Side-chain swaps in an antibody Fv modelled against a plasmid stabilisation protein

The target is a plasmid stabilisation system protein from Mannheimia haemolytica: MPKKLHNIYYTEEALIDLENIAISVSEFTGYASSGIRILEELENSINNLAIFPTMGVKGAIINTRELYHNGYRIVCEVKENEISIITIVHCSRLYP

The starting Fv, numbered sequentially along each chain, is: VH: QVQLVQSGSELKKPGASVKVSCKASGYTFTTSLMNWVRQAPGQGLEWMGWIRPSTGKPTYAQGFTGRFVFSLDTSVSTAYLQISSLKAEDTAVYYCARAPFLLNDGGRQFGYFDVWGQGTTVTVSS VL: DIQMTQSPSTLSASVGDRVTITCRASQSIDDFLAWYQQKPGKAPKLLIYKASSLQSGVPSRFSGSGSGTEFTLTISSLQPDDFATYYCQQVYSLSLTFGQGTKLEIK

Every structure and binding outcome here is computed, and none comes from an experiment.

Variant 1 combines VH T31S and R108L with VL F32N and L94D. Originally, T31 touches target L15, R108 target L39 and E43, F32 target S33 and I36, and L94 target S26, E27 and G30. The modelled interface deteriorates. L108 and D94 make new hydrogen bonds, but N32 only grazes the target. Losing nonpolar surface at VL 32 and 94 may outweigh the gains.

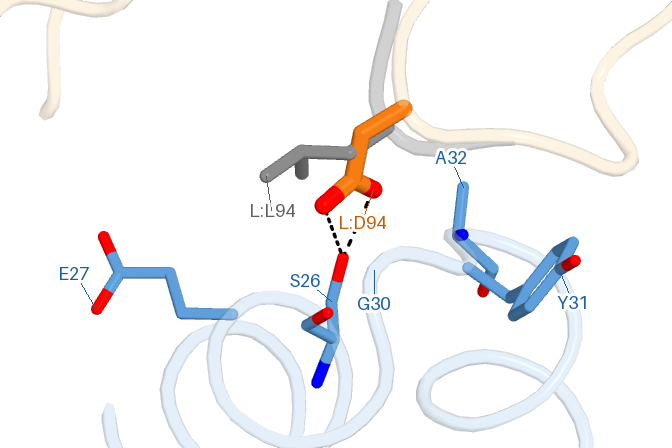
VL L94D beside target S26, E27, G30, Y31 and A32, with the old side chain gray, the new one orange and target residues blue. These views use one predicted model apiece and draw its polar contacts as dashes; some don't hold up in repeat predictions, and the text doesn't count them.

Variant 2 carries VH P53E, S54G and R108K with VL S93N. P53 skims target E19, S54 hydrogen-bonds to it, R108 meets target L39 and E43, and S93 rests on target Y31. It comes out behind in the prediction. N93 keeps its contact, but none of the new VH residues holds the target, and VH T28 and T30 disengage. Glutamate near target E19 may be repelled.

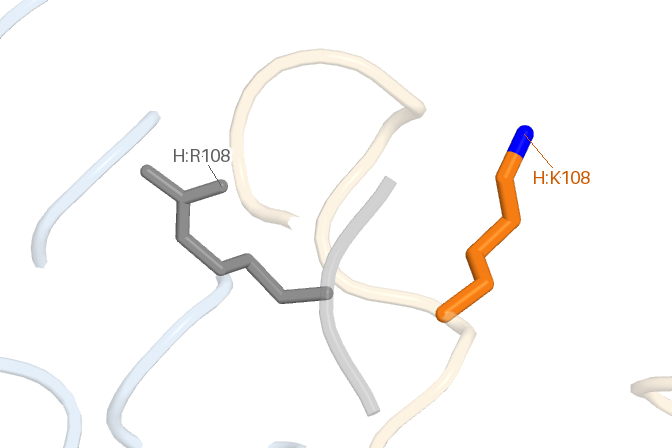
VH R108K, with the old binder superimposed on the new pose and no target residue near enough to draw.

Variant 3 makes VH F101Y with VL Y92V and S93V. F101, in CDR-H3, lies against target E19 and L39, while Y92 and S93 cover target Y31. The modelled interface deteriorates. V92 keeps the backbone-to-backbone bonds with target A32 and S33 but loses a further bond to S33. Valine may cover this patch less well than a ring.

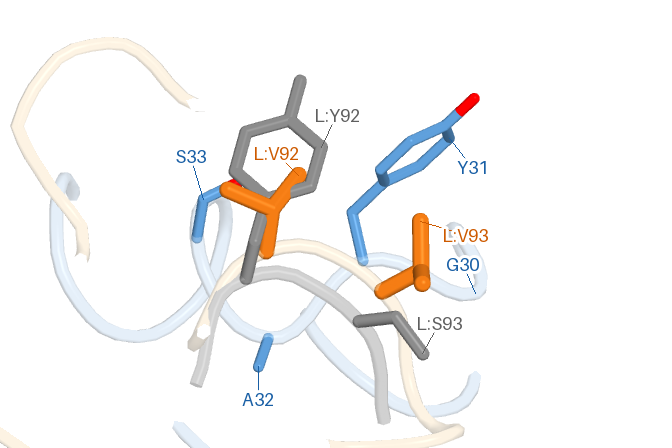
VL Y92V and S93V beside target G30, Y31, A32 and S33.

Variant 4 tries VH T31H and L33I with VL L96W. T31 touches target L15, L33 brushes target E19 and I23, and L96 has no stable partner. The prediction is essentially unchanged. I33 and VH W50 settle against target I23, while VH T28, T30 and H31 lose their hold, so gains and losses may cancel.

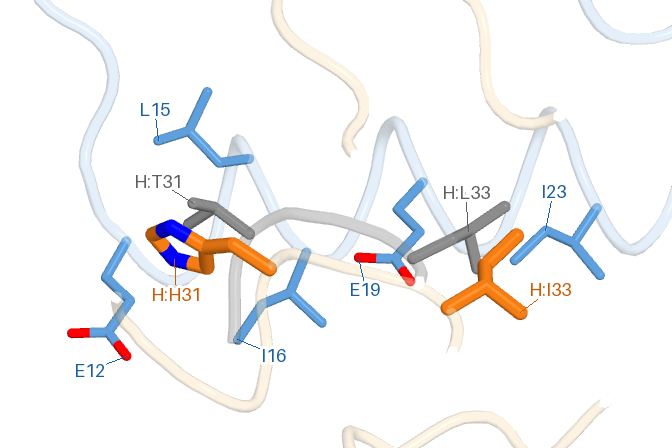
VH T31H and L33I beside target E12, L15, I16, E19 and I23.

Variant 5 swaps VH T30M, L33K and R108I. T30 hydrogen-bonds to target E12 and touches I16; L33 lies near target I23, and R108 against target L39 and E43. This set falls behind in the prediction. M30 loses the hydrogen bond, I108 meets target L39 and E40, and K33 brings a charge against nonpolar I23, plausibly at a cost.

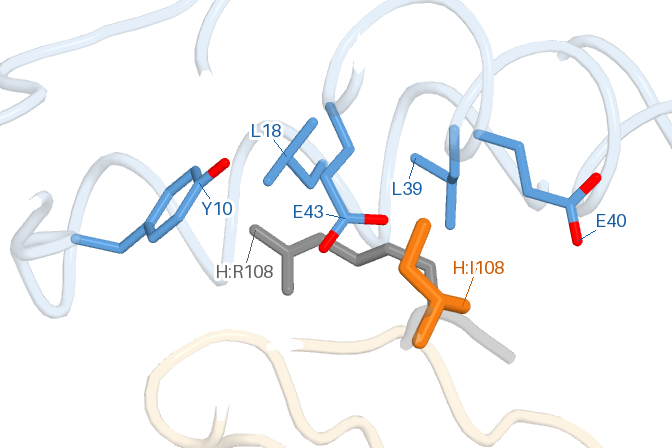
VH R108I beside target Y10, L18, L39, E40 and E43.

Variant 6 pairs VH T30Q, beside target E12 and I16, with VL F32H, where phenylalanine covers target S33 and I36. The modelled interface deteriorates. Q30 retains only I16 and H32 only S33. The smaller, more polar ring probably suits I36 poorly.

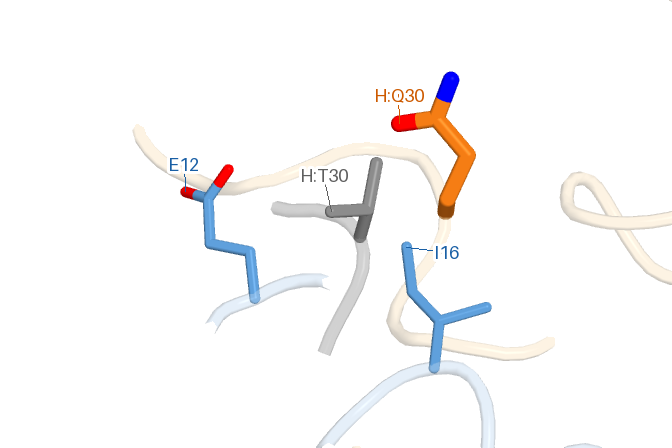
VH T30Q beside target E12 and I16.

Variant 7 introduces VH L33D with VL F32L and V91I. L33 borders target E19 and I23, F32 covers target S33 and I36, and V91 lightly touches that same patch. It comes out far behind in the prediction, and the binder cannot be placed reliably. Charge repulsion from target E19 and loss of the ring are possible causes.

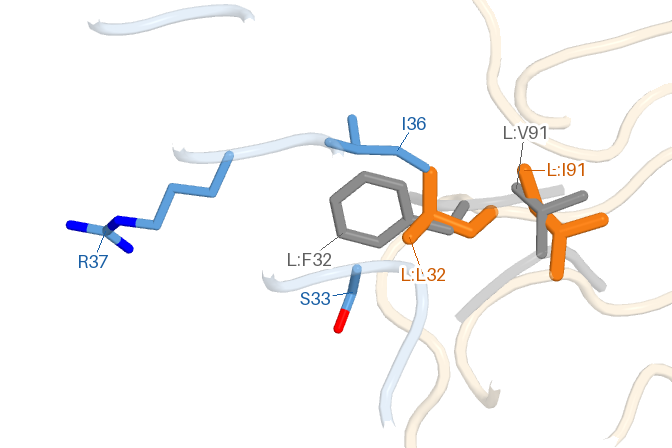
VL F32L and V91I beside target S33, I36 and R37.

Variant 8 contains VH T28N and P53I with VL L96F. T28 touches target E12, P53 grazes target E19, and L96 makes no lasting contact. The modelled interface holds about level. N28 loosens, VH T30 lets go, and neither I53 nor F96 engages, suggesting that these peripheral contacts matter little.

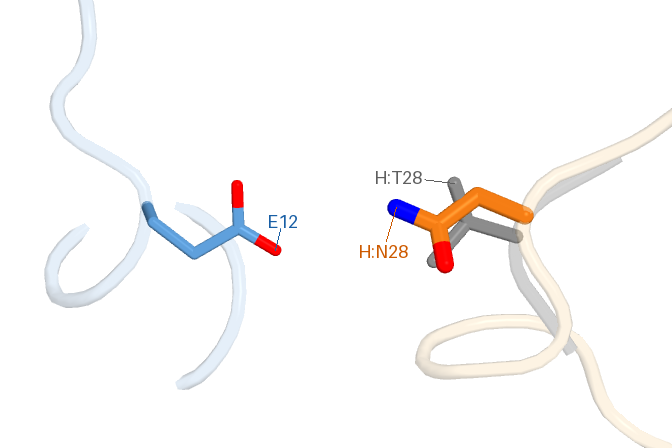
VH T28N near target E12, with the old binder superimposed on the new pose.

Variant 9 joins VH R52K and F101Y. R52, in CDR-H2, hydrogen-bonds to target N20 and leans on I23; F101 meets target E19 and L39. The modelled interface deteriorates sharply. K52 still touches both partners but loses the hydrogen bond, and Y101 additionally reaches target L18. Lysine lacks arginine's broad donor group, and the tyrosine hydroxyl may fit poorly among leucines, but the effects cannot be separated.

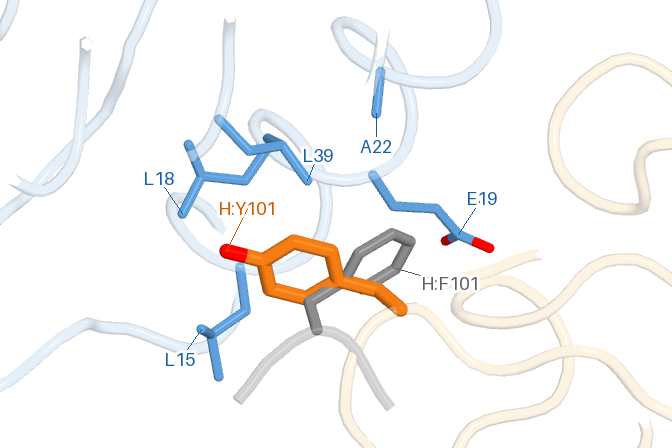
VH F101Y beside target L15, L18, E19, A22 and L39.

Variant 10 combines VH S54D with VL F32I, Y92R and L94K. S54 bonds to target E19, F32 covers target I36, and Y92 and L94 pair with the target backbone between G30 and S33. The design lands far behind in the prediction, with no dependable binding position. Putting an acid near E19 and replacing two rings and a leucine could all contribute.

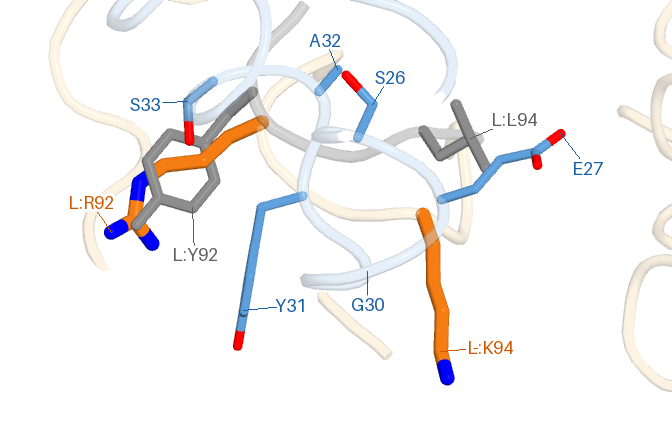
VL L94K and Y92R beside target S26, E27, G30, Y31, A32 and S33.

Variant 11 pairs VH K57R with VL S93N. K57 forms a salt bridge with target E27, and S93 touches target Y31. The modelled interface improves, and this becomes the working design. Both contacts persist, VH T59 gains a hydrogen bond to E27, and VH F101 reaches target I23, although VH T28 and T30 detach. Arginine may organise the bonding around E27 better, but neither swap is tested alone.

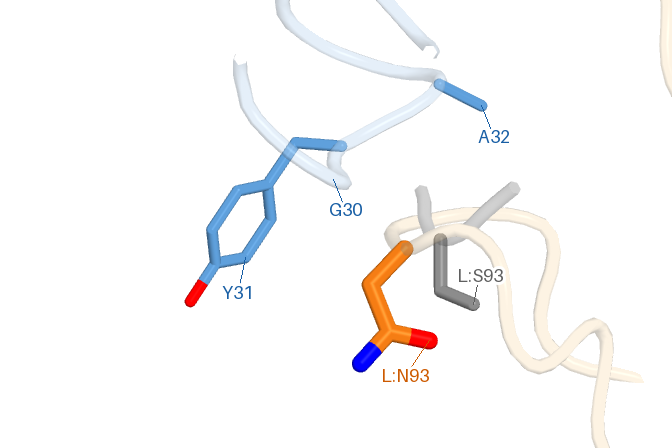
VL S93N beside target G30, Y31 and A32.

Variant 12 adds VH R108P with VL F32Y and N93K. In the working design, R108 touches target L39 and forms a salt bridge with E43, F32 covers target S33 and I36, and N93 meets target Y31. It comes out ahead in the prediction, and all three swaps are kept. Y32 and K93 preserve their contacts. P108 leaves the target, while VH L103 reaches target Y10, VH R52 bonds to target S24 and VH S54 to target E19. Proline may reshape CDR-H3, and tyrosine retains the large ring that earlier swaps at VL 32 gave up.

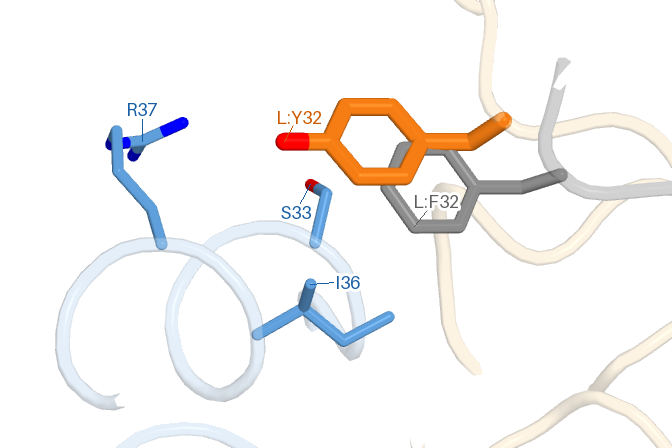
VL F32Y beside target S33, I36 and R37.

Variant 13 makes VH T30R, S32N, L33A and P100A. T30 now only brushes target E12 and E19, L33 rests on target I23, and S32 and P100 have no steady partners. The modelled interface improves, and these swaps join the working design. R30 lies against target I16, and the backbone of A33 hydrogen-bonds to E19, which VH S54 releases. N32 grazes E19, and A100 remains unengaged. The small alanine may let the backbone approach this acid.

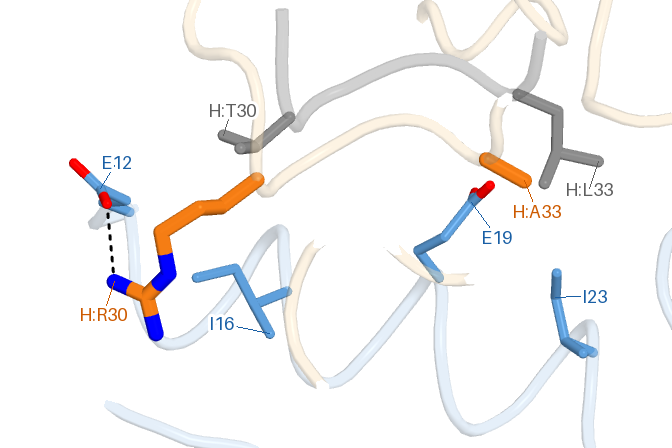
VH T30R and L33A beside target E12, I16, E19 and I23.

Variant 14 tries VH A99D and G107L in CDR-H3, where A99 skims target E19 and G107 has no regular contact. The prediction stays about even, and neither swap is adopted. D99 does not engage, and L107 only grazes target E40 and E43. VH P108 gains target L39 as VH Q109 loses target I36, apparently an even trade.

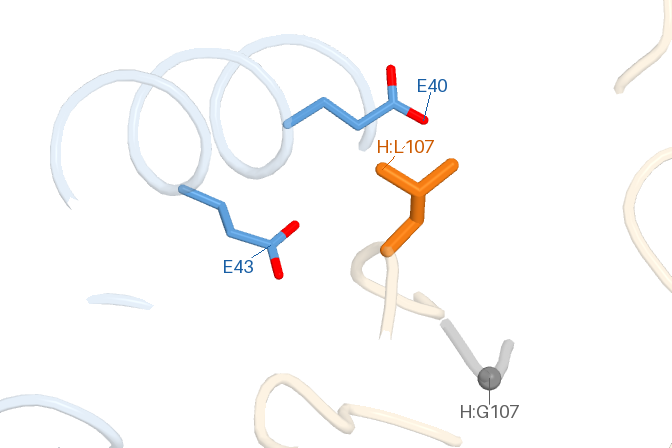
VH G107L near target E40 and E43, with the old binder superimposed on the new pose.

Variant 15 carries VH R52T, S54T and L103I with VL L94F. R52 now touches target I23, bonds to S24 and forms a salt bridge with E27. S54 bonds to target N20, L103 spans target Y10 and E43, and L94 meets target S26, E27 and G30. The modelled interface deteriorates. T54 keeps its bond, but T52 retains only I23, I103 only Y10, and F94 trades E27 for target Y31 and A32. Weaker engagement of E27 is a likely contributor.

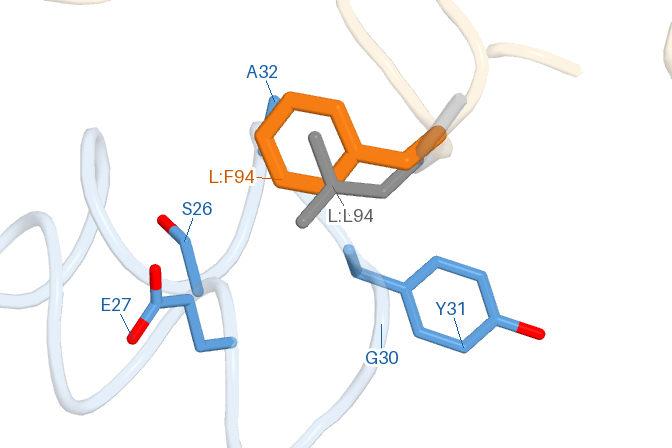
VL L94F beside target S26, E27, G30, Y31 and A32.

The best design is variant 13, which comes out far ahead of the start in the prediction and has a confidently modelled interface. It carries VH T30R, S32N, L33A, K57R, P100A and R108P with VL F32Y and S93K: VH: QVQLVQSGSELKKPGASVKVSCKASGYTFRTNAMNWVRQAPGQGLEWMGWIRPSTGRPTYAQGFTGRFVFSLDTSVSTAYLQISSLKAEDTAVYYCARAAFLLNDGGPQFGYFDVWGQGTTVTVSS VL: DIQMTQSPSTLSASVGDRVTITCRASQSIDDYLAWYQQKPGKAPKLLIYKASSLQSGVPSRFSGSGSGTEFTLTISSLQPDDFATYYCQQVYKLSLTFGQGTKLEIK

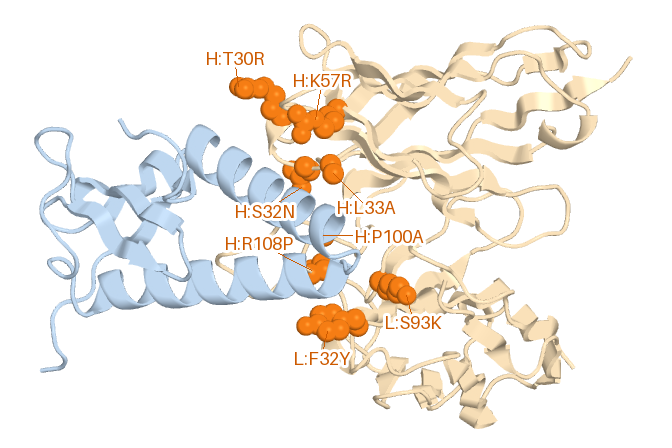
The whole final complex, with the target pale blue, the binder pale orange and side chains that differ from the start as orange spheres.

The predictions favor large nonpolar side chains against the target's helices: phenylalanine at VH 101 for target L15, L18 and L39, phenylalanine at VH 110 for target A22, I23 and I36, and a large ring at VL 32 for target I36. They favor donors and positive charges facing its acids, with VH R52, W50 and T59 around target E27, VL K50 at target E40, and a small VH 33 whose backbone reaches target E19. VL Y92 and L94 hold the target from G30 to S33 through packing and backbone bonds, while VH 108 needs no direct contact.

Since the swaps came in groups, warnings about single positions remain inferences. The predictions disfavor replacing VH R52, VL Y92 or VL L94, adding a hydroxyl at VH 101, shrinking or removing the ring at VL 32, and placing acids at VH 33, 53 or 54 near target E19.